# Mutations of a minibinder against a methyltransferase FkbM domain-containing protein

Target sequence: MVKIDVEGAEVKVLEGMRELTRRNKDLKLIVEFNPKNQMRVCGSHTKLFETVVVLGFKRFYAISHSLKEIALPDDVKELIRMAEATPTKCVNLLCEV

Starting binder sequence: MSYKYALVEISEDGTDIPLFDTREDAEKLLEEKGATIYDTTTKSNGITVDSAEKDGVKYLLISVN

A model of the two together, with the target as the first chain:
């Protein structure tokens, strides 16, 4: 299990991990989604989610008071709402292949 | 090398998620916080989530294979 929290640079880190994700079919990923940081750095609320899907992750959970399975890209609006409801304006995702 | 355990700590100040190699180290942190596991669920993919709470702080111990 690997954790990525780089204050909006998550897409760049993930793009640098393409070979690691290809070689490790059991990789679990925790990635922070901050909508404001993603918009500031990437100009998009969806680029992070497109990136994890392209890398081959197939199952996603929002980490909140429980581990809630979500669908990407379908649940992006719900993820924004969840993030905005927190003190730090972010939500963490658990991603798996 | 990847960690198999994540301890999610959700408080008024936000969320922290320290990672651990062993369950024992994650449980030691829970014990230091005074939190007791009250529920365990296992997903069909083998991910296990233990829930705990202390003084308004929520804990999830996420275990992966």
């Amino acid at each position: 299990m690997v954790k990525i929290d780089v204050e909006g640079a998550e897409v760049k880190v993930l793009e640098g991990m393409r070979e690691l994700t290809r070689r490790n079919k059991d990789l679990k990923l925790i990635v922070e989604f901050n909508p404001k940081n993603q918009m500031r750095v990437c100009g998009s609320h969806t680029k992070l989610f497109e990136t994890v899907v392209v890398l081959g992750f197939k199952r996603f959970y929002a980490i909140s008071h429980s581990l809630k399975e979500i669908a990407l890209p379908d649940d992006v609006k719900e993820l924004i709402r969840m993030a905005e409801a927190t003190p730090t304006k972010c939500v963490n995702l658990l991603c798996e292949v | 090398m990847s960690y198999k355990y994540a301890l999610v700590e959700i408080s008024e100040d936000g969320t922290d998620i320290p990672l651990f190699d062993t369950r024992e180290d994650a449980e030691k942190l829970l014990e230091e916080k005074g939190a007791t596991i009250y529920d365990t669920t296992t997903k069909s993919n083998g991910i296990t989530v233990d829930s705990a709470e202390k003084d308004g702080v929520k804990y999830l111990l996420i275990s992966v294979n």

All structures here are modeled, and every effect on binding is a prediction drawn from them, not a measurement.

## The Ile63–Leu67 stretch and its flanks

The predicted effect of T15L with I62R on binding is strongly detrimental, and the mutant cannot be placed reliably on the target. In the starting design, Thr15 only grazes target Asn92, while Ile62 rests against target Ile63. A charged arginine beside that hydrophobic side chain is the likelier cause, although the two mutations are not separated.

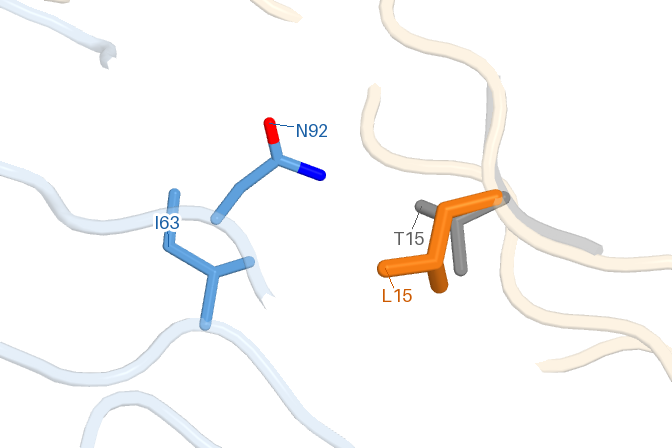
T15L (old side chain gray, new orange) is overlaid on the earlier pose, with target Ile63 and Asn92 in blue. Each close-up shows one of several predicted models, with close polar atoms joined by dashes; some don't hold up in repeat predictions, and the text doesn't count them.

With N45Q and L60A, binding drops, per the model. Binder residue 45 gives up its hydrogen bonds to target Tyr61 and Glu96. Ala60 still meets target His65 but, unlike leucine, falls short of Ser66, and binder Lys58 loses its hydrogen bond to the His65 backbone. New contacts elsewhere, including a hydrogen bond from binder Ser44 to target Glu96, apparently do not compensate.

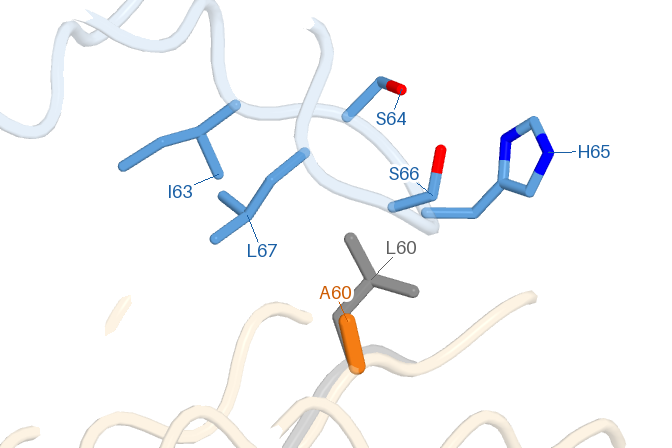
L60A is shown with target residues Ile63 through Leu67.

Under Y5M and N45V, the computed affinity stays about level. Either residue at binder position 5 merely brushes target Met1. Val45 cannot make the asparagine's hydrogen bonds, while binder Ile47 gains contact with target Leu94. Those bonds seem dispensable, which makes L60A the stronger suspect in the previous mutant.

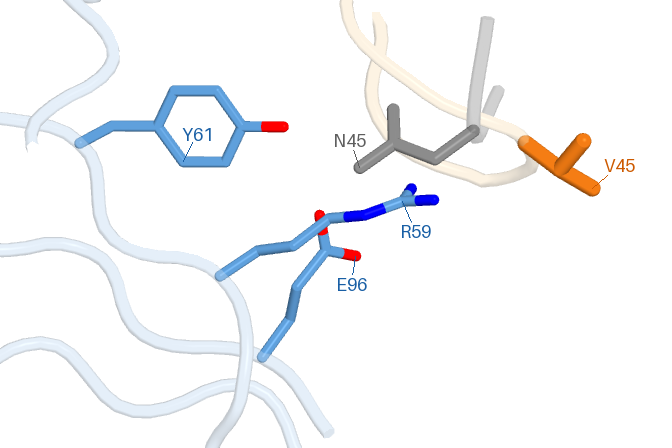
N45V is shown with target Arg59, Tyr61 and Glu96.

K4V with I10Q pushes predicted binding sharply downward. Ile10, on the binder's first strand, lies against target Ser64 and His65; glutamine trades this packing for a hydrogen bond to the Ser64 backbone. Val4 makes firmer contact with target Met1 than lysine does, but binder Ser2 and Tyr3 lose their hydrogen bonds to that residue and Ala6 loses its packing. Either disturbance could explain the decline.

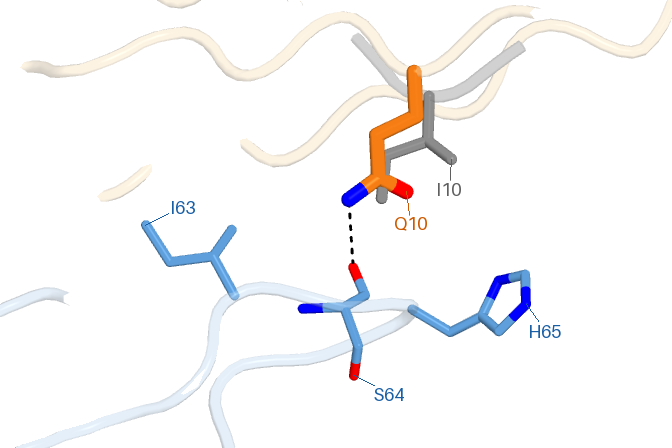
I10Q is shown with target Ile63, Ser64 and His65.

The modeled effect of I10V with I62V is roughly neutral. Val10 keeps target His65 but not Ser64, and binder residue 62 switches from target Ile63 to Leu67. Binder Ile17 picks up Ile63 while releasing Lys3. Slightly smaller side chains appear acceptable here, perhaps because they remain hydrophobic.

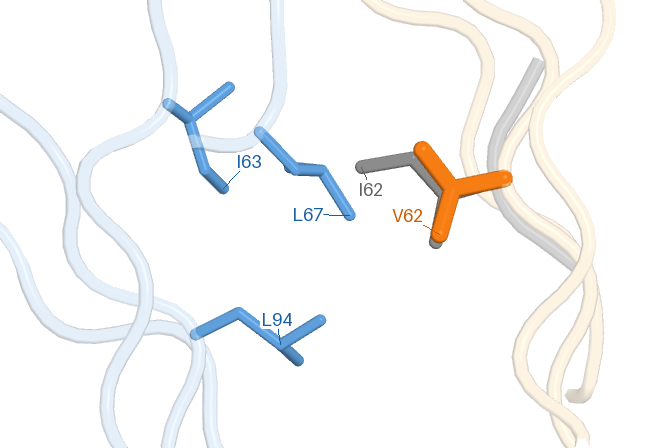
I62V is shown with target Ile63, Leu67 and Leu94.

When K43L and K58D are tried, the model gives weaker binding. Lys43, on the binder's second strand, lies along target Tyr61 and Leu67 and hydrogen-bonds to the Leu67 backbone. Leucine has no polar tip and keeps only Tyr61. Asp58 hydrogen-bonds to target His65 itself instead of its backbone, and binder Ile10 loses contact with that histidine. The lost backbone bonds plausibly contribute.

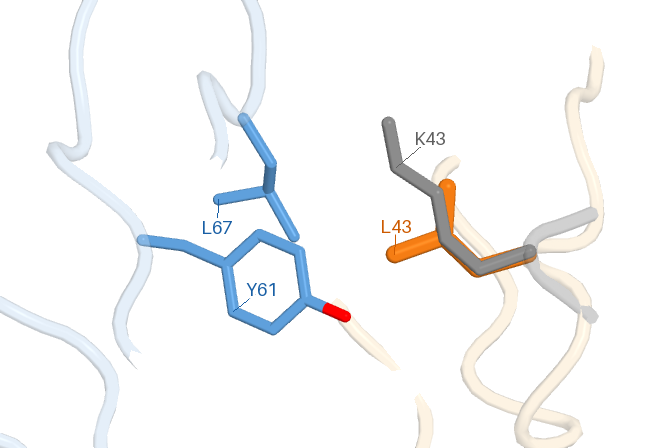
K43L is shown with target Tyr61 and Leu67.

## The target strands around Lys3 and Glu96

Under I17E and L60A, predicted affinity falls steeply, and no dependable complex emerges. Ile17 sits in a binder loop against target Lys3, Ile30 and Asn92. Glutamate might pair with the lysine, but it would also put a charge against Ile30. The earlier mutant carrying L60A fares less badly, which points toward I17E.

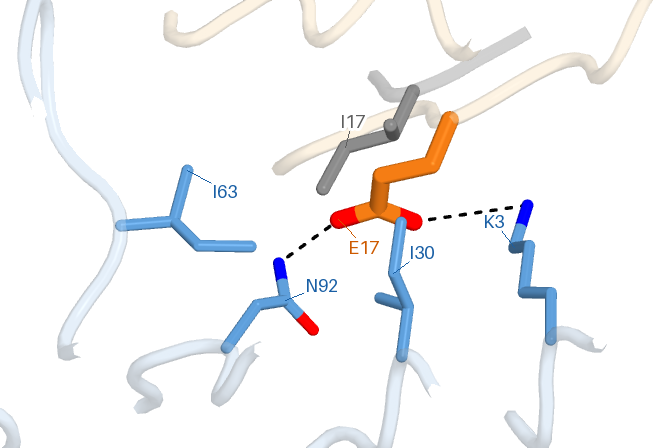
I17E is shown with target Lys3, Ile30, Ile63 and Asn92.

S2N with N45E moves computed binding upward, and this mutant becomes the running best. Asn2 preserves the serine's hydrogen bond to the backbone of target Met1. Glu45 loses the bonds to target Tyr61 and Glu96 and only skims Lys28 and Glu96. However, binder Ser44 now hydrogen-bonds to Glu96, and Ile47 settles against target Lys28 and Leu94. These neighbors may supply the gain, though some of the same contacts arise in earlier mutants without a net benefit.

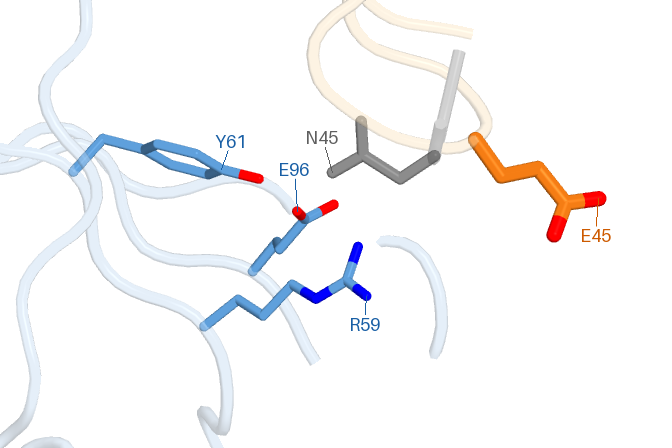
N45E is shown with target Arg59, Tyr61 and Glu96.

The effect of L19F with I47V on modeled binding is detrimental. Leu19, in a binder loop, contacts target Lys3; phenylalanine also reaches Met1, Val2 and Ile30, but binder Ile17 loses Lys3. On the third strand, the shorter Val47 keeps target Lys28 and gives up Leu94. The ring may crowd its neighbor, or the lost hydrophobic contact may outweigh the added ones.

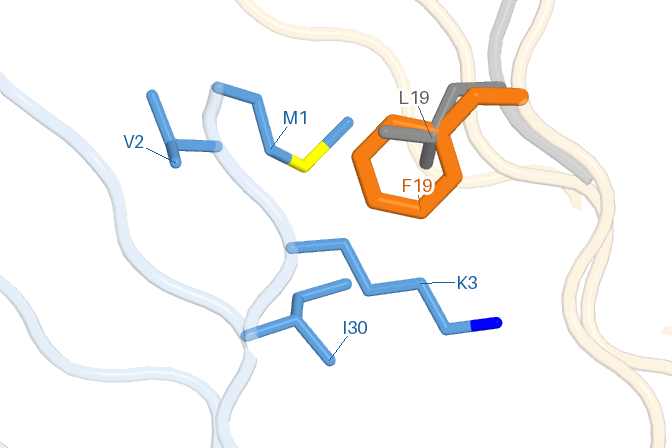
L19F is shown with target Met1, Val2, Lys3 and Ile30.

With T15I and S51N, binding holds about steady in the model. Binder residue 15 exchanges a marginal contact with target Asn92 for one with Ile63, and Asn51 just reaches target His65. Both positions seem peripheral. Tolerance of isoleucine at 15 also supports I62R as the main problem in the first mutant.

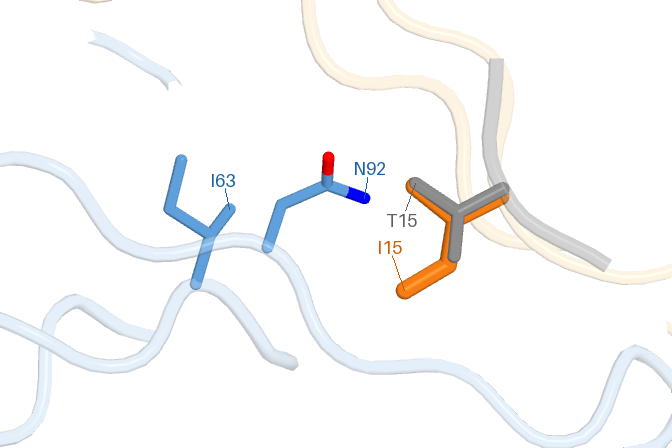
T15I is shown with target Ile63 and Asn92.

Under K43Y and G46S, the predicted affinity rises, and this mutant replaces the running best. Like lysine, Tyr43 lies against target Tyr61 and Leu67 and hydrogen-bonds to the Leu67 backbone. Its ring plausibly offers a broader, more rigid surface while retaining a polar tip. Ser46 sits lightly against target Lys28 and Glu96, and binder Ile47 extends its contacts to Tyr61 and Glu96. Neither mutation can be credited alone.

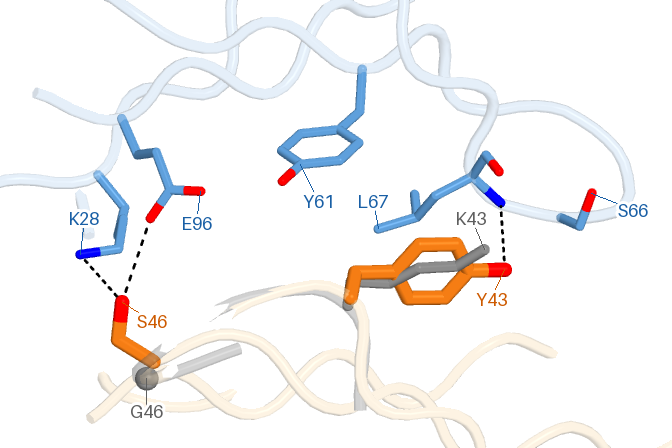
K43Y and G46S are shown with target Lys28, Tyr61, Ser66, Leu67 and Glu96.

## The binder loops and interface rim

I10V with L19I sends modeled binding far downward. Val10 still meets target Ser64 and His65, and Ile19 still meets Lys3. Binder Asp16 gains a salt bridge to Lys3 and Ile62 gains contact with target Ile63, while Ile47 loses Lys28. These contacts do not explain so large a decline, but the earlier tolerance of I10V casts suspicion on L19I.

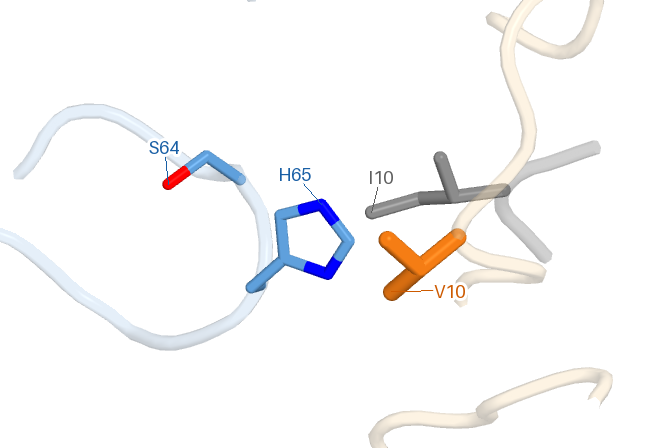
I10V is shown with target Ser64 and His65.

The predicted effect of E12P with V49M is unfavorable. Binder residue 12 stays at the fringe of target Pro87, and Met49 adds target Ser66 to the valine's contact with Leu67. No lost contact accounts for the result. Proline may constrain the loop, or flexible methionine may suit the strand less well than compact valine.

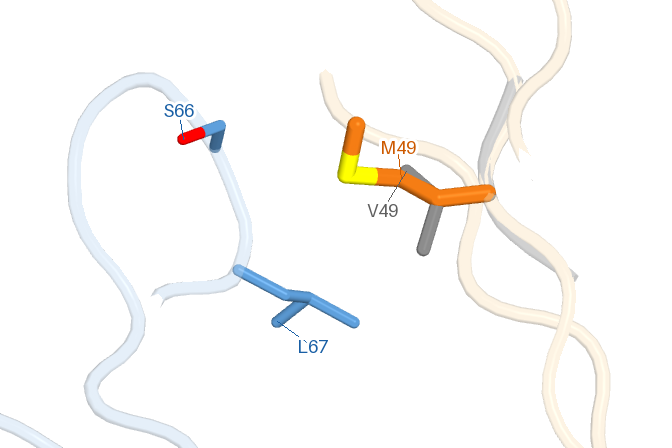
V49M is shown with target Ser66 and Leu67.

Trying T22K and T41V leaves binding essentially unchanged, per the model. Neither binder position makes a lasting contact with the target before or after mutation, so the added charge and hydrophobicity probably have little to act on.

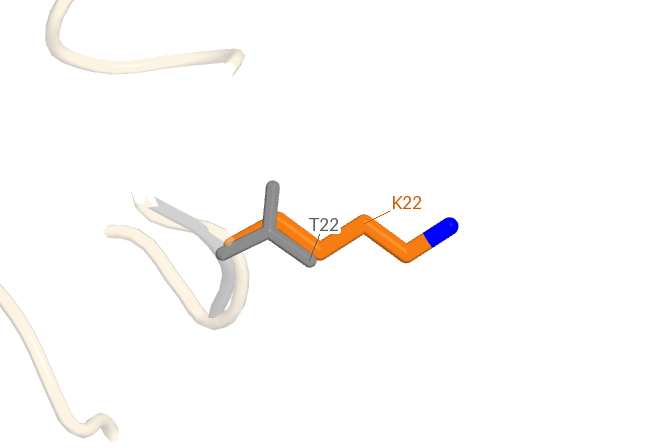
T22K is shown, with no target residue near enough to draw.

Under Y5R and I17N, computed affinity moves far downward, and the binder's placement becomes uncertain. Tyr5 has only a glancing contact with target Met1, whereas Ile17 engages Lys3, Ile30 and Asn92. Asparagine is similar in size to isoleucine but polar, suggesting that this site needs a hydrophobic surface and that removing charge is not enough. Arg5 may also contribute.

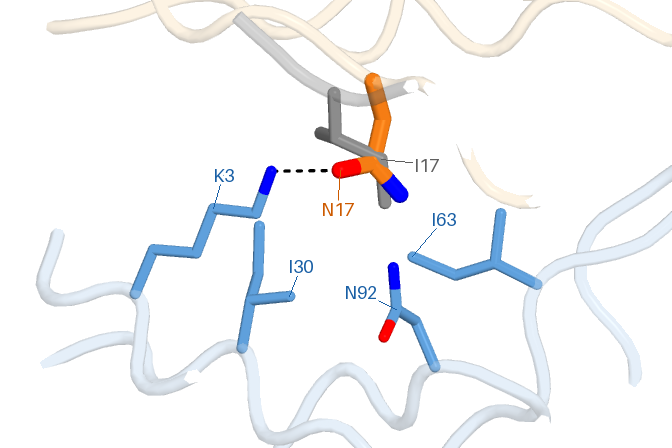
I17N is shown with target Lys3, Ile30, Ile63 and Asn92.

M1P with S11T pushes predicted binding neither up nor down to any clear degree. The binder's first residue remains loosely beside target Met1 and Val2, and Thr11 drops the serine's faint contact with target Pro87. These rim contacts appear to matter little.

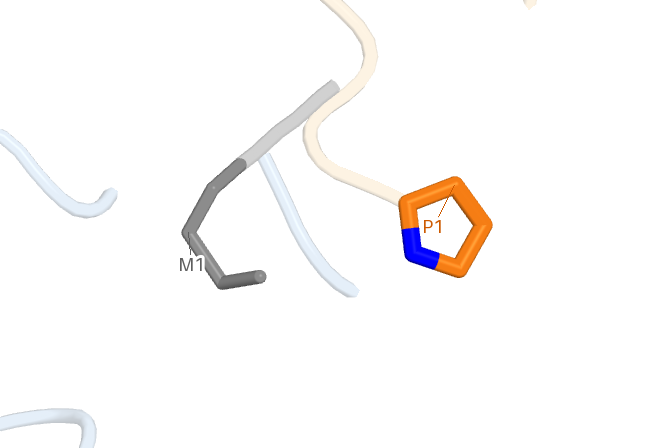
M1P is shown with the old binder overlaid on the new pose and no target residue within drawing range.

## The Lys3–Ile30 patch

The modeled effect of G14A with L19I is strongly detrimental. Ala14 stays marginally near target Thr88 but leaves Pro87, and Ile19 retains Lys3. The salt bridge from binder Asp16 to Lys3 reappears, while binder Lys58 stops resting on target His65. Two large declines now share L19I. Branching next to the backbone may distort this loop, although the contacts do not establish it.

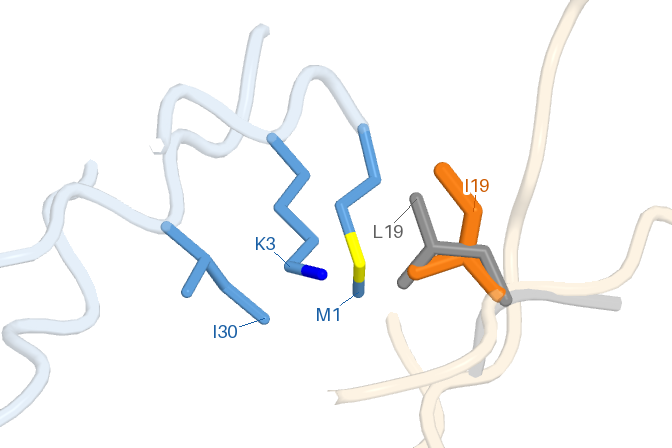
L19I is shown with target Met1, Lys3 and Ile30.

With I17W and Y43V, binding drops heavily in the model. Trp17 keeps the isoleucine's partners and adds target Ile63, but binder Val8 loses Ile63, as though displaced by the bulky ring. Val43 still meets target Tyr61 and Leu67 but, like leucine earlier, loses the hydrogen bond to the Leu67 backbone. Binder Lys58 also loses its packing against target His65. Both mutations could be costly.

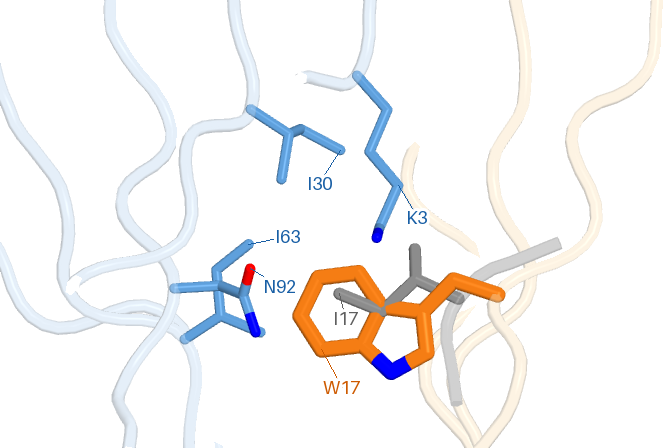
I17W is shown with target Lys3, Ile30, Ile63 and Asn92.

Under I17H and L19K, the expected affinity falls sharply, and the model finds no trustworthy arrangement. Both hydrophobic binder residues that lie against target Lys3 become polar. Histidine probably covers target Ile30 poorly, and Lys19 would bring a like charge close to Lys3.

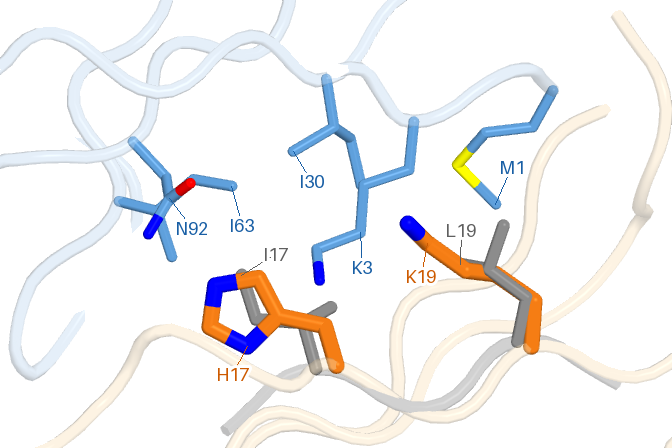
I17H and L19K are overlaid on the earlier pose, with target Met1, Lys3, Ile30, Ile63 and Asn92.

## The final interface

The best design overall carries S2N, K43Y, N45E and G46S. Its predicted binding is far better than that of the starting design, and its interface is modeled with confidence.

Final binder sequence: MNYKYALVEISEDGTDIPLFDTREDAEKLLEEKGATIYDTTTYSESITVDSAEKDGVKYLLISVN

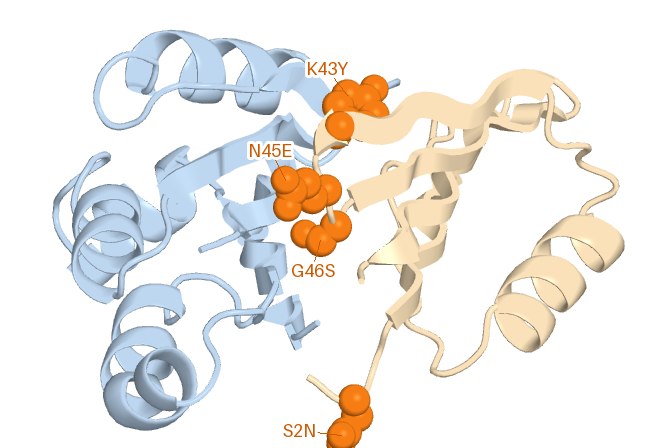
The final complex shows the target in pale blue, the binder in pale orange and side chains that differ from the start as orange spheres.

The predictions favor medium-sized aliphatic residues over target Lys3 and Ile30, specifically binder Ile17 and Leu19. Every mutant that alters either one fares worse, even when the replacement is an isomer or makes more contacts, although each also carries a second mutation.

At target Tyr61 and Leu67, the models favor a binder residue 43 that both packs and hydrogen-bonds to the Leu67 backbone, with tyrosine in the best design. Beside it, binder Ile47 spans target Lys28, Tyr61, Leu94 and Glu96, and Ser44 hydrogen-bonds to Glu96. The original hydrogen bonds of Asn45 appear unnecessary.

Along target Ile63 to Leu67, the favored binder surface is aliphatic, formed by Val8, Ile10, Val49 and Leu60, with Lys58 bonding to the His65 backbone. Binder Tyr3 holds target Met1 through a backbone hydrogen bond, supported by packing from Ala6 and Val64.

The predictions argue against polar or charged residues at binder positions 10, 17, 19 and 62, aromatic bulk at 17 or 19, purely aliphatic residues at 43, and shorter side chains at 47 or 60. Peripheral positions such as 1, 11, 22, 41 and 51 tolerate the changes tried but show no predicted benefit.